# Mutating a nanobody against ribonuclease VapC

The target is ribonuclease VapC from unclassified Candidatus Omnitrophota.

Target sequence: MTFLDTNVILRYFVWDDPVKGERARRLFARIHAGRERVMTSVLVVAEVVWVAESQYGYPKVKLIELLQRFLNTPNLEIDRKDLLLAAVNLFELQPIDFIDAYHAVLMQTLGIQQIYSYDTDFDHVAGLRRIEP

Starting nanobody: QVQLVESGGGLVQAGGSLRLSCAASGSITSNDPFGWYRQAPGKQRELVAAINGIDKTFYADSVKGRFTLSRDNAKNTVYLQMNSLKPEDTAVYYCNVDFSVDYWGQGTQVTVSS

Here is the predicted structure of the unmutated complex.
């Protein structure tokens, strides 16, 4: 079991360094074949999305494609991958960023209905009440 | 599923030129990275040229100055312009887009005679 860090995932999907990109592609080929098992964290997924958007200018449609391909990679373990997949759906359907979508899904799972936030994007999420401090 | 079709290969004299095409079906966007690879008989497939999602290009040292990548997003097609061809450029050329791990085109043969 090996931990998969943000920069390897970015090399694979963005391929801004062809040498590292080709090495990452070969790693993902081994993962898909079941020759390697990897894990990562929700924080790494969040960082990948943020970097793809902020540094590489990926539009929302492309971010969703990246997320769907990455999260559906076989032999990849992520704690609460179910929440991440649900967050992708919410991210697609609502005008909120991916991190806010993840937190909305997390709150729903935990039965938490209120959030202290200055971000009016949460007003678009059904069943959630945004309050300011 | 994306399908890739390489074309434009053939037999050419040393010093000649060819333009390879890679037509993609499916969801290929202007931000998708892509690369051209080649495989000579009895050798491993090697990266020849690549372009990433921010239009930064890479060329193997053996082809720098002779090969040029381009893309036409309207036709969902990528190109490799090969000039000043040498016998050592003889290989089957493959494109790869979106970097799915087992996603390769069928290849196009390039043969450069002396």

All structures and binding effects here are predictions from scoring modelled interfaces, not measurements.

## Round 1

Problem: What do F99H and S100G do in the nanobody's CDR3?

Solution: Computed binding holds about level, so the starting design remains the parent. Binder position 99 trades packing against target W15 for target R69. G100 makes a backbone hydrogen bond to target H32, where serine only grazed target Y12. Binder D98 also gains hydrogen bonds, without a net benefit.

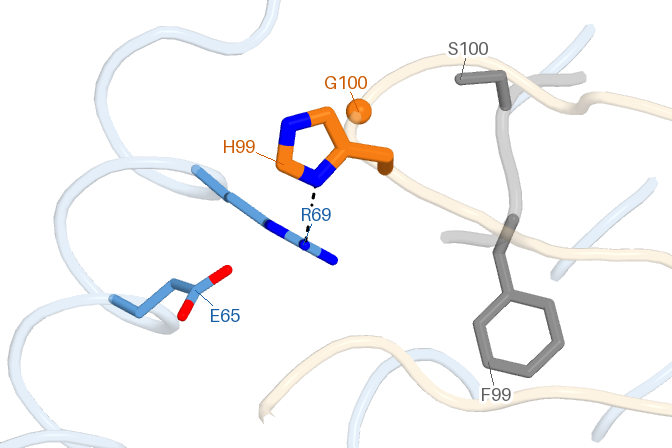
F99H and S100G, with the old binder overlaid on the new pose: old side chains gray, new orange, and target E65 and R69 blue. The close-ups each come from a single predicted structure, whose polar contacts are dashed; the text counts only contacts that most of the models share.

## Round 2

Problem: How does F58I, in CDR2, compare?

Solution: It scores about the same, and the parent stays. Phenylalanine rests against target P18, while isoleucine touches both P18 and W15. The extra hydrophobic contact brings no evident reward.

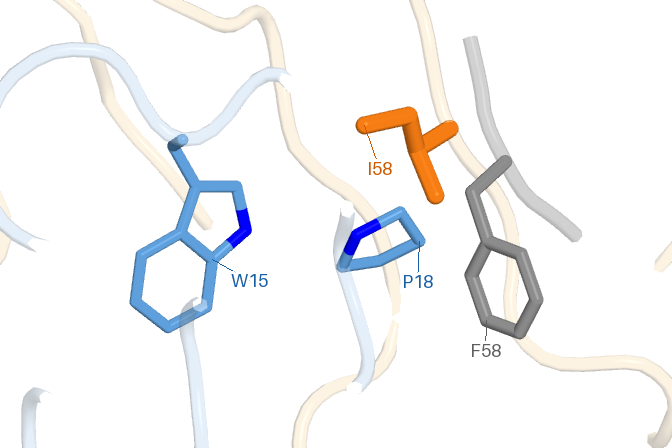
F58I beside target W15 and P18.

## Round 3

Problem: What about F58T at the same position?

Solution: Computed binding goes up, making this the new parent. Threonine packs against target P18 just as phenylalanine did, so contacts alone don't explain the gain. Since isoleucine made little difference, smaller size or polarity may be what suits this spot.

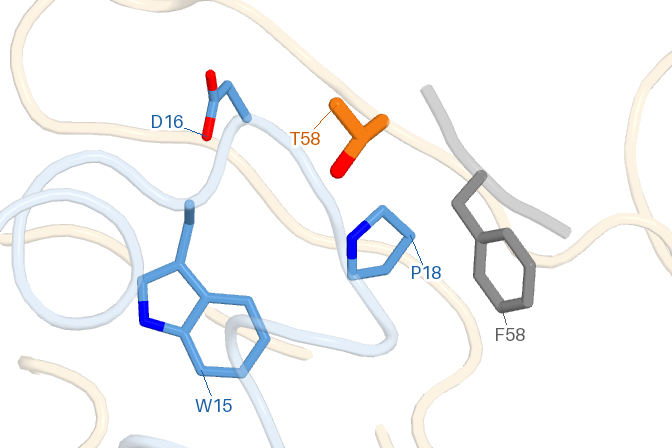
F58T with target W15, D16 and P18.

## Round 4

Problem: What happens with A50S in CDR2 and F99L in CDR3?

Solution: The pair scores below the parent and is dropped. Binder A50 and F99 both lay against target W15, with F99 also reaching target R25. The variant cannot be placed reliably, so its contacts are unknown and neither mutation can be singled out.

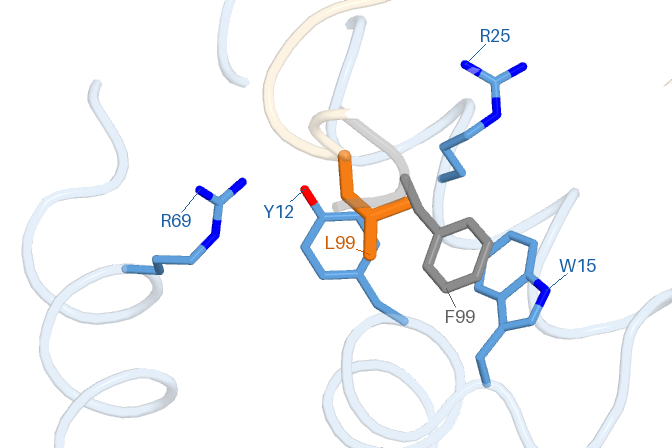
F99L with target Y12, W15, R25 and R69.

## Round 5

Problem: How do D32N in CDR1 and G53A in CDR2 fare?

Solution: They score above the parent, and both are kept. Binder position 32 gives up its salt bridge to target R69, leaving no stable contact. A53 retains glycine's backbone hydrogen bond to target K62 and adds packing against it, plausibly because a methyl group suits lysine's hydrocarbon stem. This round cannot separate the two effects.

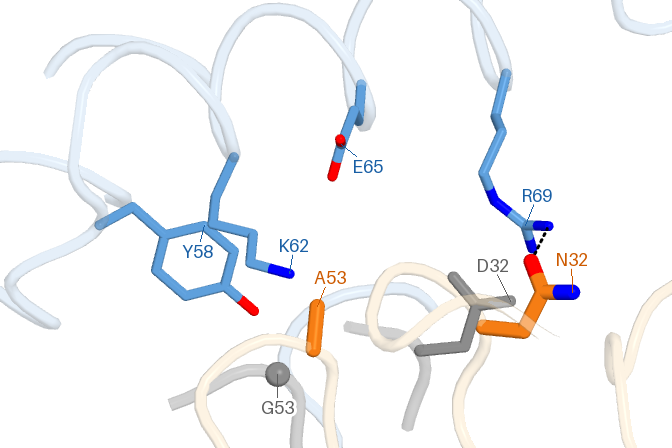
G53A and D32N with target Y58, K62, E65 and R69.

## Round 6

Problem: What follows from N31T and P33I, both in CDR1?

Solution: Computed binding rises, and the pair carries forward. Binder N31 hydrogen-bonded to target K62. T31 instead packs against target K62, E65 and L66, and hydrogen-bonds to E65 and R69. Where proline had no lasting contact, I33 meets target F13 and W15.

Meanwhile, binder N52 gains a hydrogen bond to target Y58, and binder F99 shifts from target W15 to R69. Either branched side chain may help by filling space against the target.

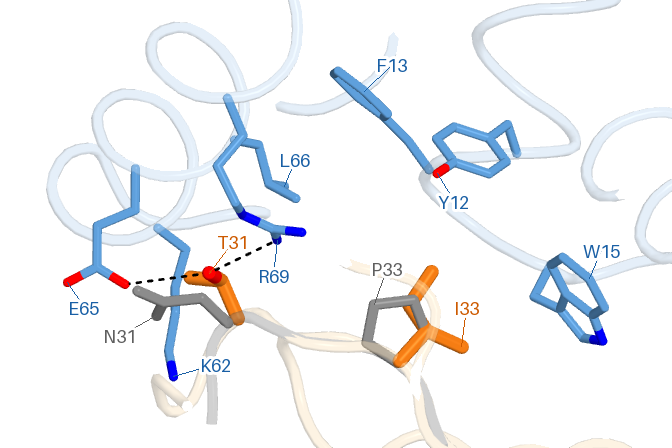
N31T and P33I among target F13, W15, K62, E65, L66 and R69.

## Round 7

Problem: What does V101G do in CDR3?

Solution: It scores far above the parent and replaces it. Valine packed against target F28, A29 and H32, with a backbone hydrogen bond to target R25. Glycine holds no steady contact.

Elsewhere, binder N32 and D98 gain hydrogen bonds to target R69 and Y12, respectively, and binder N52 packs against target V14. Binder T31 loses its bonds to R69, and binder I33 leaves target F13. Glycine's flexibility may let the whole interface settle more comfortably.

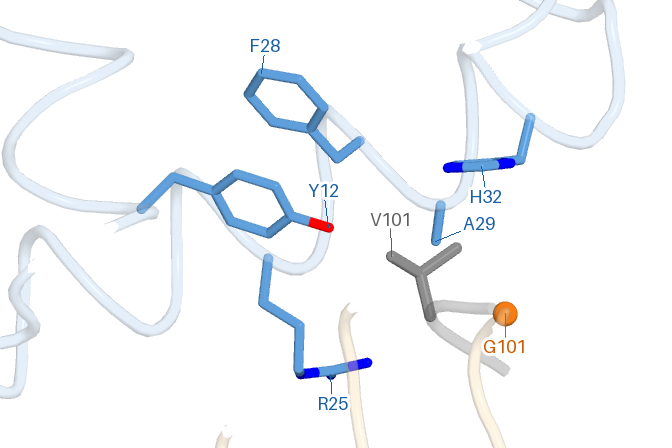
V101G with target Y12, R25, F28, A29 and H32.

## Round 8

Problem: How does CDR2 respond to A53S and T58P?

Solution: Computed binding falls sharply, and neither is kept. S53 preserves the backbone bond to target K62, P58 still touches target W15 and P18, and binder T29 even gains a hydrogen bond to target E65. These contacts don't account for the drop. A poorly accommodated hydroxyl or proline's backbone constraint might.

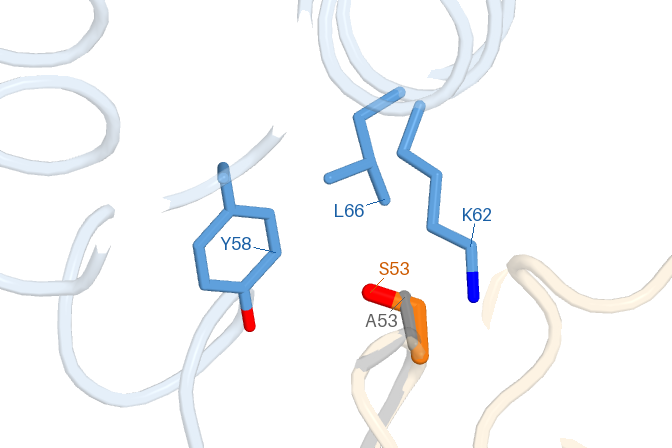
A53S near target Y58, K62 and L66.

## Round 9

Problem: What about S30G in CDR1 with I54R in CDR2?

Solution: This variant scores far below the parent and is discarded. Binder S30 hydrogen-bonded to target K62, and binder I54 leaned on target Y58. No trustworthy pose emerges for the variant. Losing the hydroxyl or bringing a positive charge near K62 could hurt, but both are conjectures.

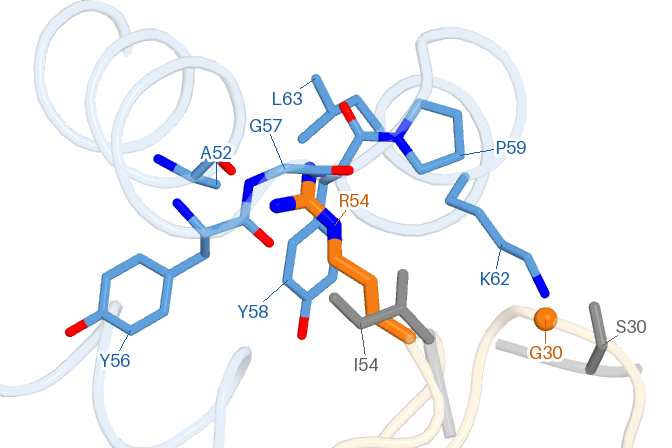
I54R and S30G overlaid on the parent's pose, with target Y56, Y58, P59 and K62.

## Round 10

Problem: Where do T57P in CDR2 and S100T in CDR3 lead?

Solution: Computed binding goes up, and both join the parent. Binder position 57 has no consistent target contact before or after. Position 100 exchanges a hydrogen bond to target R69 for packing against target Y12, while binder T29 gains packing and a hydrogen bond with target E65. Threonine's methyl may suit the aromatic ring, or proline may steady CDR2.

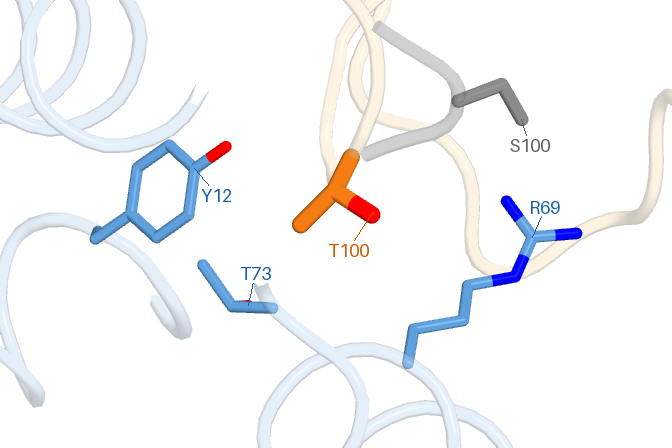
S100T with target Y12, R69 and T73.

## Round 11

Problem: What happens when A53G restores the original CDR2 glycine?

Solution: The reversion scores below the parent, so alanine stays. The backbone bond to target K62 survives, but CDR1 suffers: binder T29 stops packing against target E65, and binder S30 and N32 lose hydrogen bonds to target K62 and R69, respectively. This isolates a benefit from alanine, which perhaps helps position the neighbouring loop.

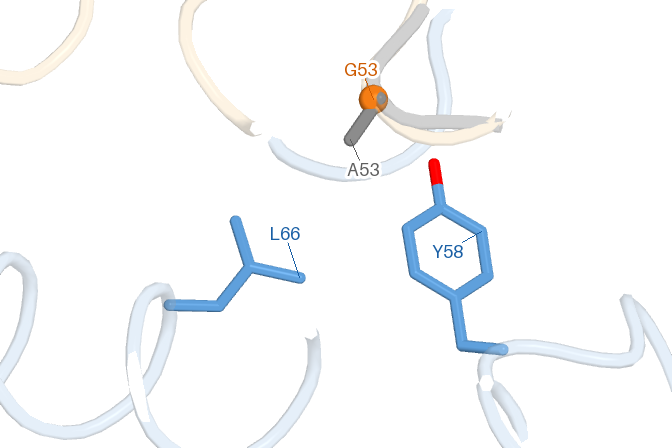
A53G beside target Y58 and L66.

## Round 12

Problem: How does S30M fare in CDR1?

Solution: Computed binding goes down, and serine is retained. Its hydrogen bond to target K62 gives way to a glancing contact from methionine, and binder F99 loses its backbone bond to target R69. A short hydroxyl side chain probably suits lysine's charged tip better than a long nonpolar one.

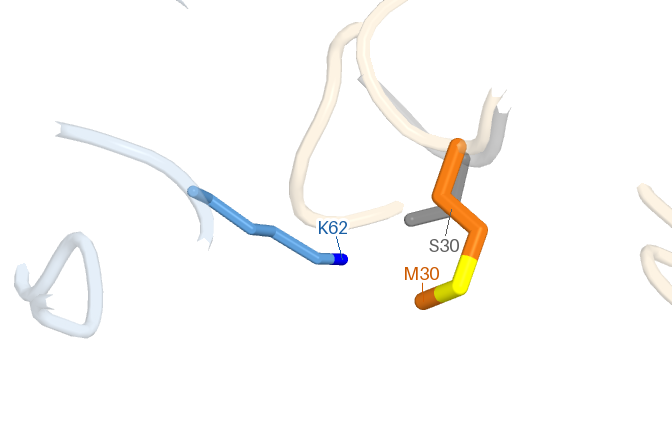
S30M next to target K62.

## Round 13

Problem: What do T29N in CDR1 and Y59W in CDR2 change?

Solution: Together they score below the parent, which stands. N29 keeps threonine's packing and hydrogen bond with target E65 but lacks its bond to target R69. Binder F99 also loses its backbone bond to R69. Either aromatic at position 59 only brushes target P18. The looser hold on R69 is a possible cause, though neither mutation is tested alone.

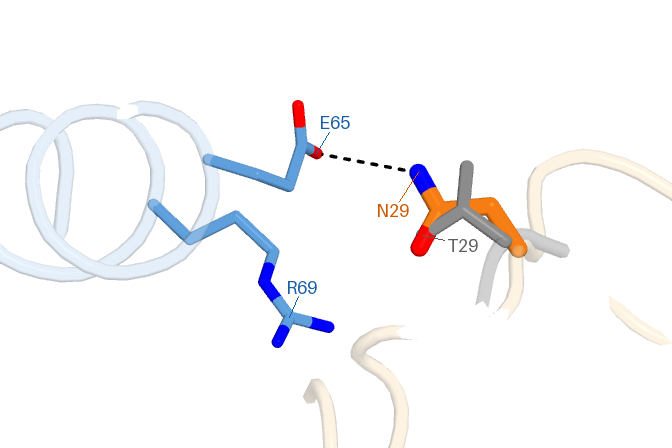
T29N with target E65 and R69.

## Round 14

Problem: What comes of A50P in CDR2 plus D98S in CDR3?

Solution: Computed binding is essentially unchanged, and the parent stays. Proline packs against target W15 as alanine did. S98 still touches target R25 but loses aspartate's packing and hydrogen bond with target Y12, and binder T58 leaves W15. A new backbone bond from binder F99 to Y12 may compensate.

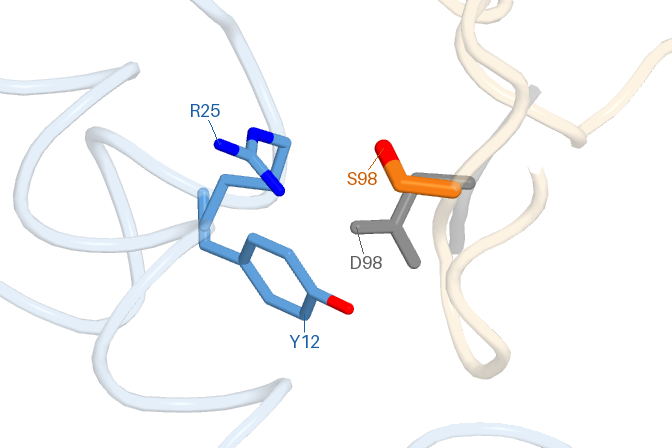
D98S beside target Y12 and R25.

## Round 15

Problem: How do I54G in CDR2 and F99L in CDR3 compare with the parent?

Solution: They score far below it and are set aside. Isoleucine packed against target Y58, which glycine merely skims. Leucine keeps phenylalanine's packing with target Y12 and R69 but loses F13 and L66, and its backbone bond moves from R69 to Y12. Binder S30 and N52 also lose hydrogen bonds. Reduced hydrophobic coverage at either site could explain the fall.

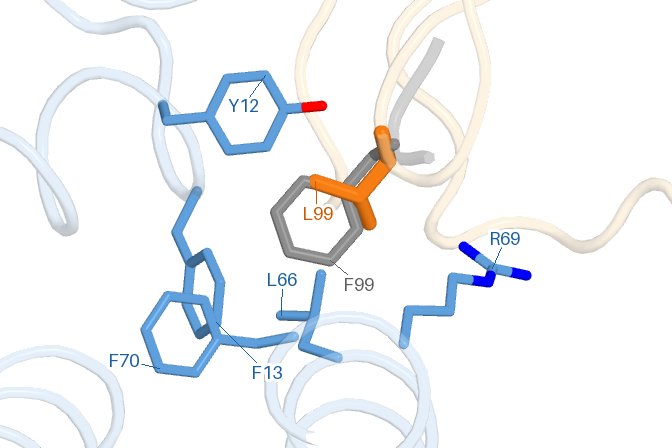
F99L among target Y12, F13, L66, R69 and F70.

## What this target wants

The best design comes from round 10 and scores far above the start. It carries N31T, D32N, P33I, G53A, T57P, F58T, S100T and V101G.

Final nanobody: QVQLVESGGGLVQAGGSLRLSCAASGSITSTNIFGWYRQAPGKQRELVAAINAIDKPTYADSVKGRFTLSRDNAKNTVYLQMNSLKPEDTAVYYCNVDFTGDYWGQGTQVTVSS

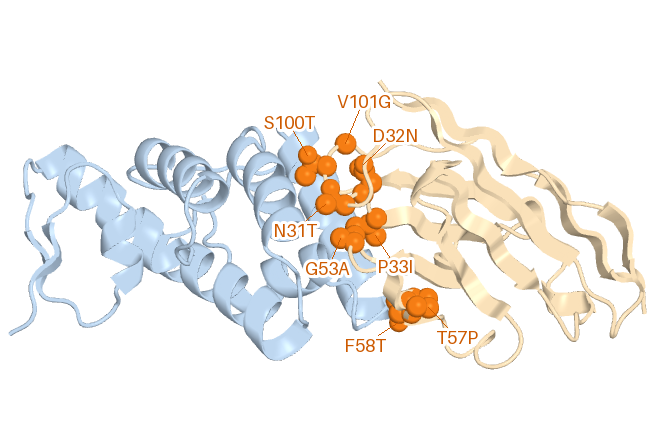
The final complex, with the target pale blue, the binder pale orange and mutated side chains as orange spheres.

In CDR1, the predictions favor small polar residues: binder T29, S30, T31 and N32 hydrogen-bond along the target's charged K62, E65 and R69. They favor hydrophobic packing around the target's aromatics, with binder I33 and A50 on target W15, binder I54 on target Y58, and binder F99 on target Y12 and F13. Binder Y37, D102 and W104 complete the interface around target E22 and R25.

Single mutations give the clearest support to binder S30, A53, T58 and especially G101. The predictions argue against methionine at 30, glycine at 53, large hydrophobics at 58 and valine at 101. Replacing I54, introducing F99L, or combining A53S with T58P or T29N with Y59W also looks unfavorable, though that evidence comes only from paired mutations.